The target is a DUF4440 domain-containing protein from Francisella: MTFLSQTLLDLEKSLLSSKTRFDYKYMSEILTNDFREFGKSGKAYTKQDILQSLLSPIKINLEIINNSFKVNLLEEHIILVTYMTINKYNNQKHNRSSIWVGLNNKWKIKFHQGTTIEG

The starting binder is a nanobody: EVQLVESGGGTVQPGGSLRLSCEVSGTISNKRIYGWDRQAPGKQRELVATIAGDSFRTYADSVKGRFAISRDKDKNTVYLEMNNLKPEDTAVYYCDVFWRVYGTTFAEESWGQGTQVTVSS

Numbering is sequential along each chain, with no antibody scheme. The target's site combines a hydrophobic patch around F3 and L4, a strand including V71 to L74, acidic E75 and E76, and a flank around W107. The binder's CDR3 pairs with the strand, while CDR1 and CDR2 meet the acidic residues.

All structures and binding outcomes here are computed, not measured. Each mutant is compared with the parent sequence, the best design so far, and edits always name binder residues.

## F56Y+F106W

Problem: Say we engineer F56Y+F106W into the binder. Gain, loss, or no real change?

Solution: A predicted loss. Binder F56 originally rests against the target's flank, and F106 against target N72. The mutant cannot be placed reliably, so contacts offer no explanation.

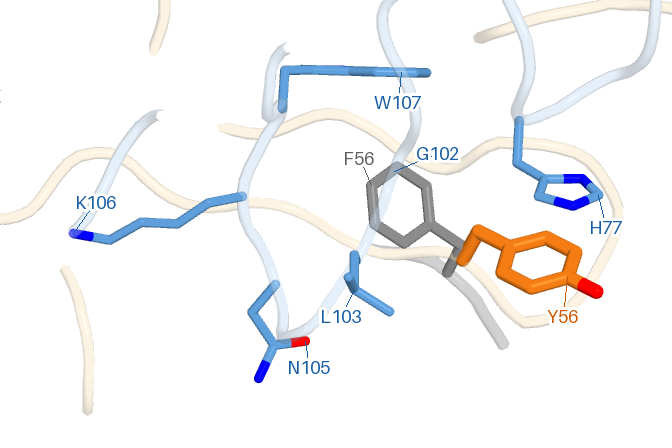
F56Y near target L103, N105 and W107, with the old side chain gray, the new orange and target residues blue. The close-ups each come from a single predicted structure, whose polar contacts are dashed; the text counts only contacts that most of the models share.

## G53R+F106K

Problem: Does G53R+F106K retain less affinity than the parent sequence?

Solution: No, it is predicted to hold more, and both edits carry forward. Binder position 106 trades packing on target N72 for a backbone hydrogen bond. The backbone bond to target E76 passes from binder position 53 to R32. Neither edit can be credited alone.

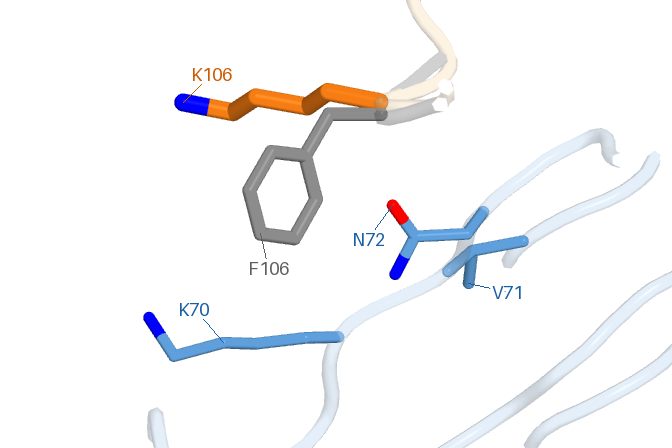
F106K near target K70, V71 and N72.

## K106S+A107D

Problem: Can you assess whether K106S+A107D makes a better or worse binder?

Solution: A worse binder is predicted. Binder positions 106 and 107 lose their backbone bonds to target N72 and V71, although D107 bonds to target L73's backbone. Binder K31 also loses its salt bridge to target E75. Aspartate may disrupt the strand pairing.

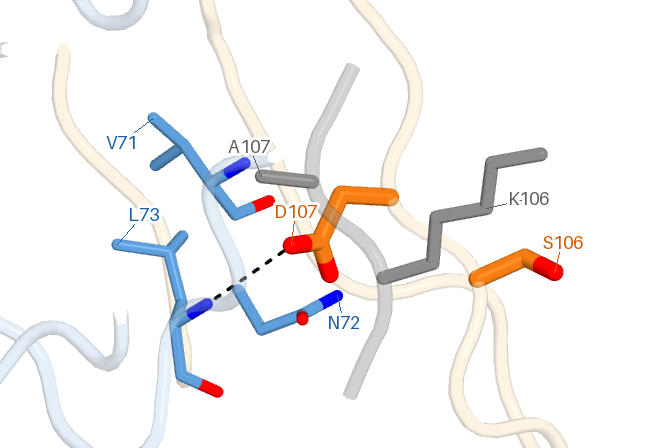
K106S+A107D near target V71, N72 and L73.

## F98M

Problem: How does F98M alter recognition of the target?

Solution: Predicted recognition improves greatly, and the edit is kept. Methionine preserves contact with target F3, L4, V71 and L73, giving up I79 and adding S5. Its flexible chain may fit this hydrophobic patch better than a rigid ring.

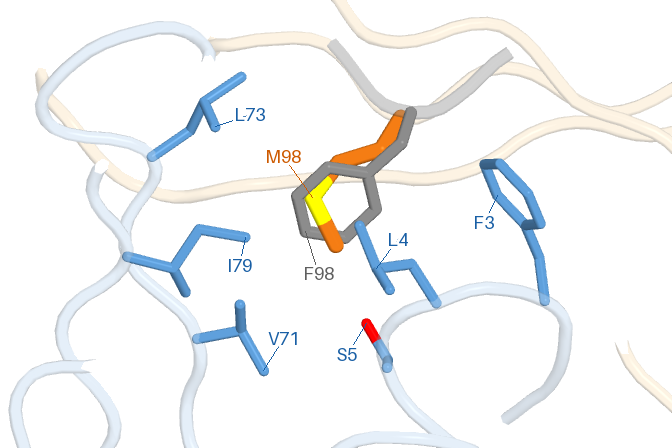
F98M near target F3, L4, S5, V71, L73 and I79.

## K106S

Problem: Say we introduce K106S alone. Gain, loss, or no real change?

Solution: No real change is predicted. The backbone bond to target N72 survives without lysine. This points to A107D as the earlier liability, though the parent sequence has since changed.

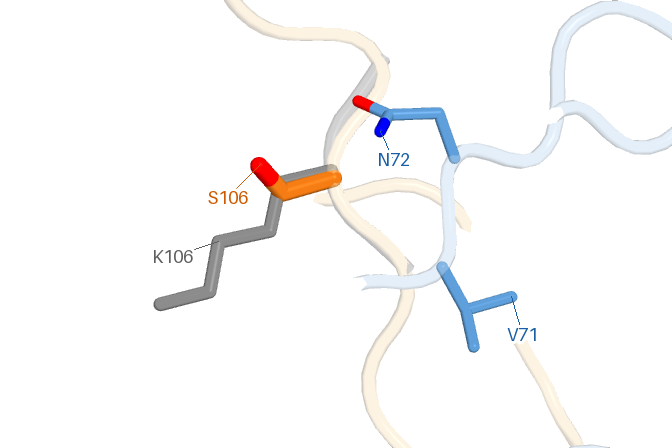
K106S near target V71 and N72.

## K31H+I33Y

Problem: Does K31H+I33Y retain less affinity than the parent sequence?

Solution: Yes, far less is predicted. Histidine replaces the salt bridge to target E75 with packing and a bond to its backbone. Tyrosine reaches target H77, while binder R32 and R53 lose their backbone bonds to target E76. Lost charge, added bulk or both may be responsible.

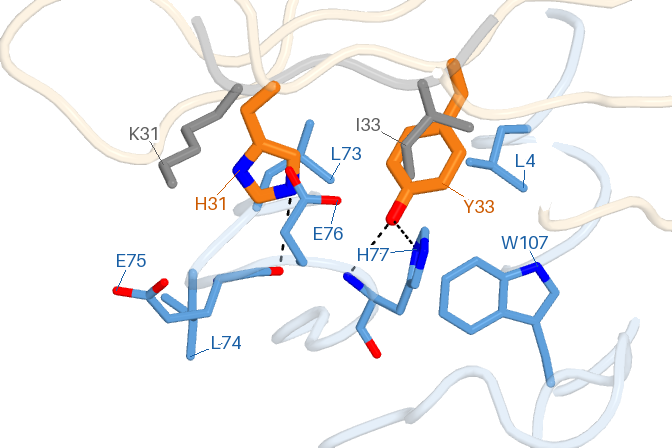
K31H+I33Y near target L73, E75, E76 and H77.

## R53G+T105I

Problem: Would you judge R53G+T105I a better or worse binder?

Solution: Neither; predicted binding stays comparable. Glycine keeps the backbone bond to target E76. Isoleucine loses a hydrogen bond to target N72 but preserves packing and the backbone pairing with L73, which may matter more.

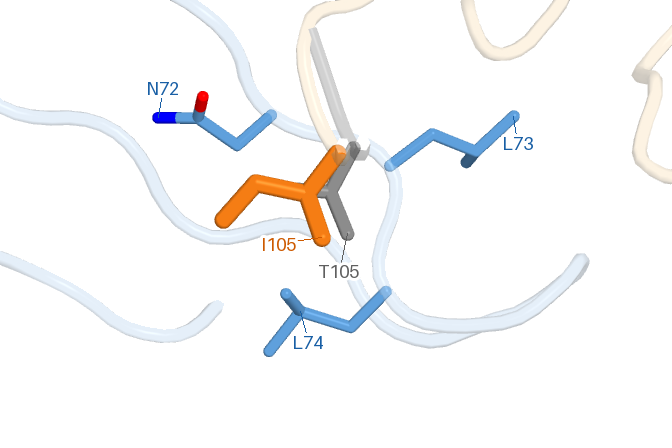
T105I near target N72, L73 and L74.

## R32H

Problem: How does R32H alter recognition?

Solution: Modelled recognition is essentially unchanged. Histidine only grazes target L73 and E76, and the lost backbone bond to E76 appears dispensable.

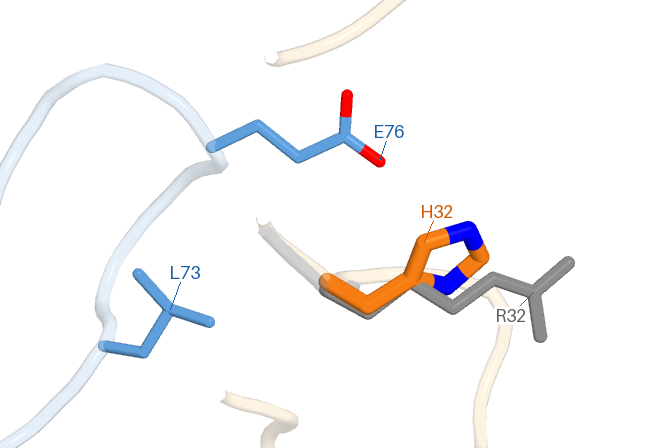
R32H near target L73 and E76.

## N30D+F56P

Problem: Say we build N30D+F56P. Gain, loss, or no real change?

Solution: No real change is expected. Binder position 30 hardly reaches target E76 either way. Proline keeps contact with target G102 but drops L103 and N105, suggesting that the aromatic ring contributes little.

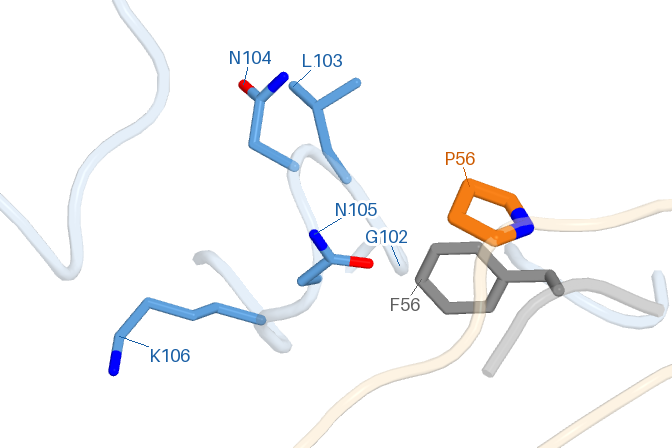
F56P near target G102, L103 and N105.

## F56Y+E109I

Problem: Does F56Y+E109I retain less affinity than the parent sequence?

Solution: Yes, predicted affinity falls sharply. Isoleucine cannot make glutamate's hydrogen bonds to target S5 and the backbone of L4 and S5. Binder M98 also loses packing on target F3 and L73. These losses may outweigh tyrosine's new bonds to the flank, though neither edit is isolated.

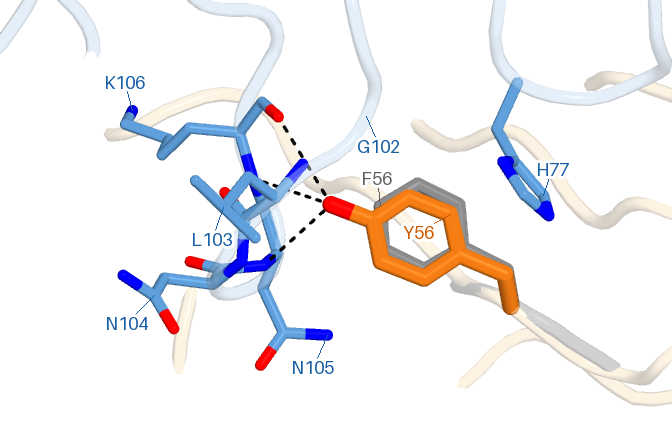
F56Y near target H77 and G102 to K106.

## D54A+R100W

Problem: Does D54A+R100W make a better or worse binder?

Solution: A far worse one is predicted. Alanine removes a negative charge near target E76, while tryptophan replaces an arginine that lies against target L73 and bonds to L74's backbone. Losing that arginine may hurt, but no dependable pose emerges to confirm it.

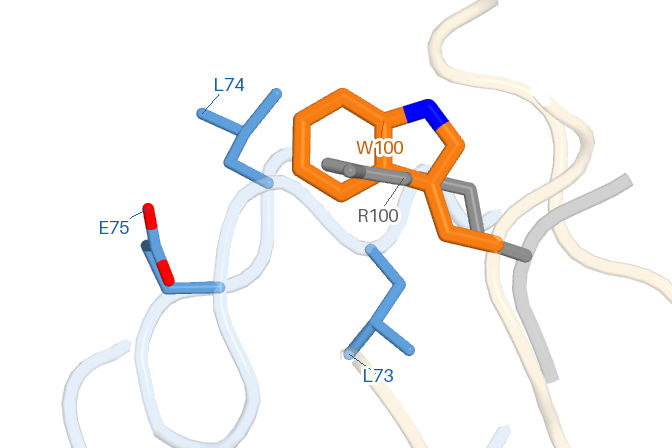
R100W near target L73, L74 and E75.

## N30H

Problem: How does N30H affect recognition?

Solution: Predicted recognition stays about the same. Both residues merely brush target E76, so there is probably little to disturb.

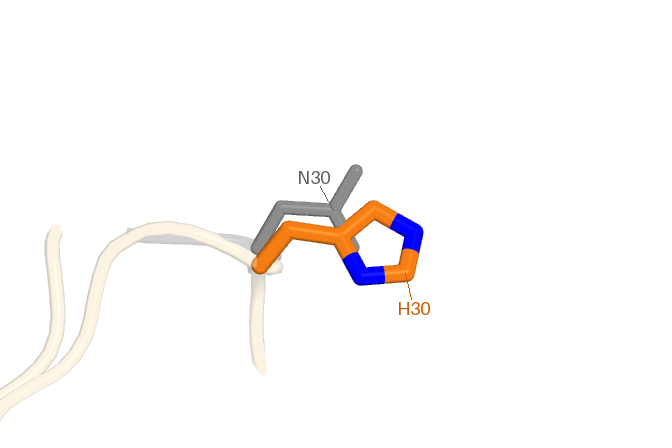
N30H, with no target residue close enough to draw.

## Y34Q+T105D

Problem: Say we introduce Y34Q+T105D. Gain, loss, or no real change?

Solution: No real change is computed. Binder position 34 remains marginal to target F3. Aspartate gives up target N72 but keeps packing on L74 and pairing with L73, again suggesting that threonine's bond to N72 is optional.

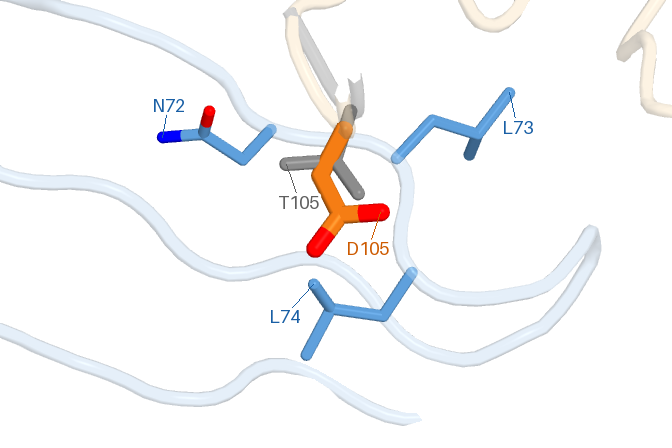
T105D near target N72, L73 and L74.

## K31F+R100W

Problem: Does K31F+R100W retain less affinity than the parent sequence?

Solution: Yes, much less is predicted. The edits remove the lysine paired with target E75 and the arginine bonded to target L74. New contacts are too uncertain to interpret, as with the other R100W mutant, which casts suspicion on that shared edit.

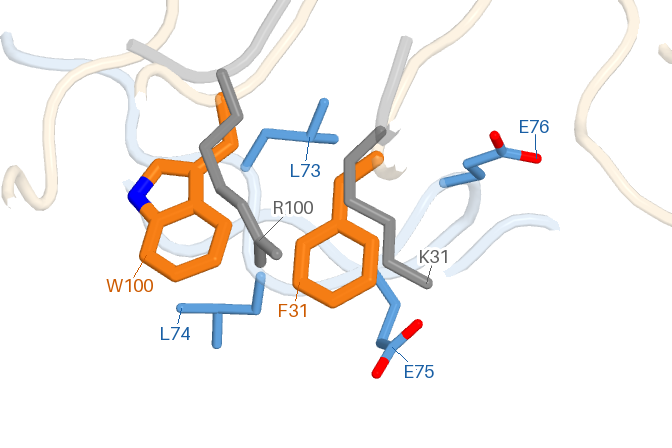
K31F+R100W near target L73 to E76.

## K31L+M98L

Problem: Can you assess whether K31L+M98L makes a better or worse binder?

Solution: A worse binder is expected. Binder L31 touches target E75 but cannot form a salt bridge, while L98 lacks methionine's contacts with target S5 and V71. Either loss could contribute.

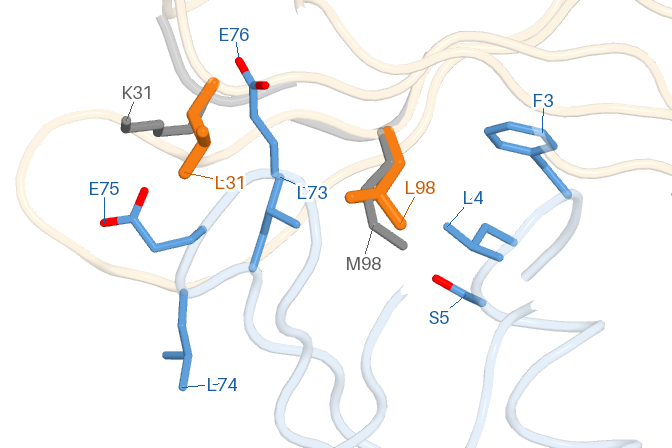
K31L+M98L near target F3, L4, S5, L73 and E75.

## D96Y+T105Y

Problem: How does D96Y+T105Y alter recognition?

Solution: Predicted recognition worsens greatly. Binder Y105 keeps the same contacts as the tolerated isoleucine. Binder Y96 extends from target F3 to L4, while binder L47 and T50 lose contact with F3. A large ring at position 96 may crowd this patch.

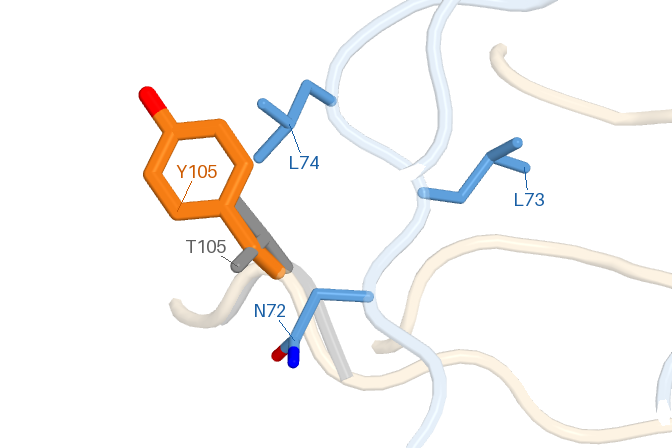
T105Y near target N72, L73 and L74.

## F56S+D96S

Problem: Say we engineer F56S+D96S. Gain, loss, or no real change?

Solution: A predicted gain, and both edits carry forward. Binder S56 releases the flank, while S96 stays against target F3. Binder T58 gains a hydrogen bond to target W107, and binder R45 reaches target T2. A small neutral residue may suit F3 better than aspartate, but the edits' contributions cannot be separated.

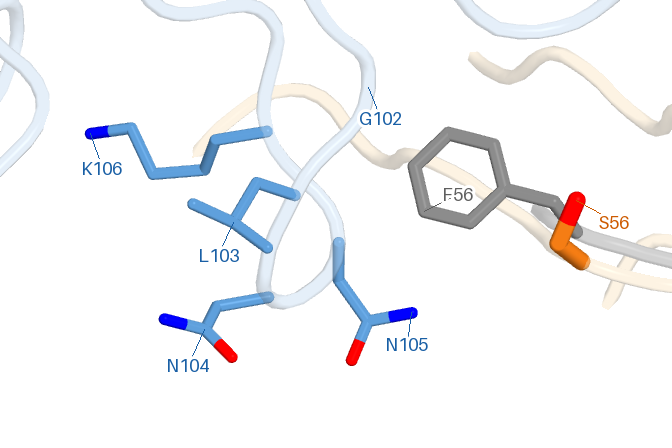
F56S near target G102, L103 and N105.

## I33F

Problem: Does I33F retain less affinity than the parent sequence?

Solution: Yes, far less is predicted. Phenylalanine keeps target L4, L73 and W107 and adds H77 and I79, but both it and binder K31 lose packing on target E76. Together with the tyrosine mutant, this suggests that an aromatic ring is too bulky here.

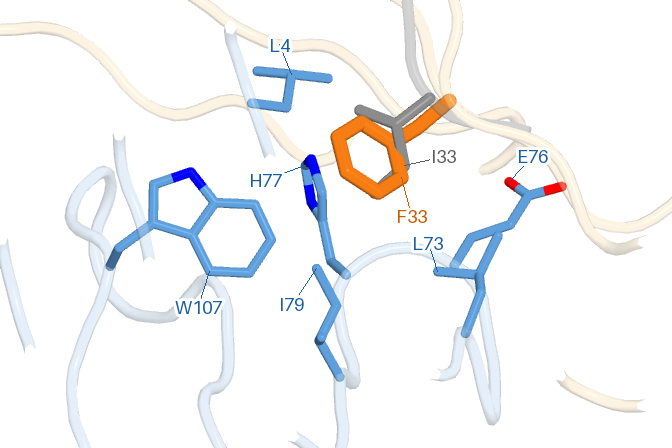
I33F near target L4, L73, E76, H77, I79 and W107.

## What the target wants

The best design carries G53R+F56S+D96S+F98M+F106K and is predicted to bind far better than the start: EVQLVESGGGTVQPGGSLRLSCEVSGTISNKRIYGWDRQAPGKQRELVATIARDSSRTYADSVKGRFAISRDKDKNTVYLEMNNLKPEDTAVYYCSVMWRVYGTTKAEESWGQGTQVTVSS

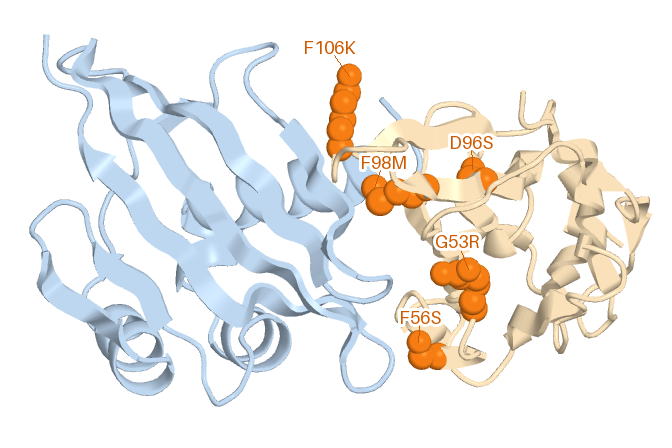
The final complex, with the target pale blue, the binder pale orange and side chains that differ from the start as orange spheres.

The predictions favor moderately sized hydrophobic side chains against the target's hydrophobic patch: methionine at binder position 98 and isoleucine at 33, each supported by a single edit. They also favor backbone pairing of binder positions 105 and 107 with target L73 and V71, with alanine at 107.

Paired edits suggest keeping binder K31 for target E75, binder R100 for the strand's backbone, and binder E109 for target L4 and S5. Serines at binder positions 56 and 96 are favored together, while positions 30, 32, 53, 105 and 106 tolerate some variation.

The predictions disfavor aromatic rings at binder positions 33 and 98 and, less certainly, bulky rings at 96 and 100, aspartate at 107, and loss of the charged side chains at 31 and 109.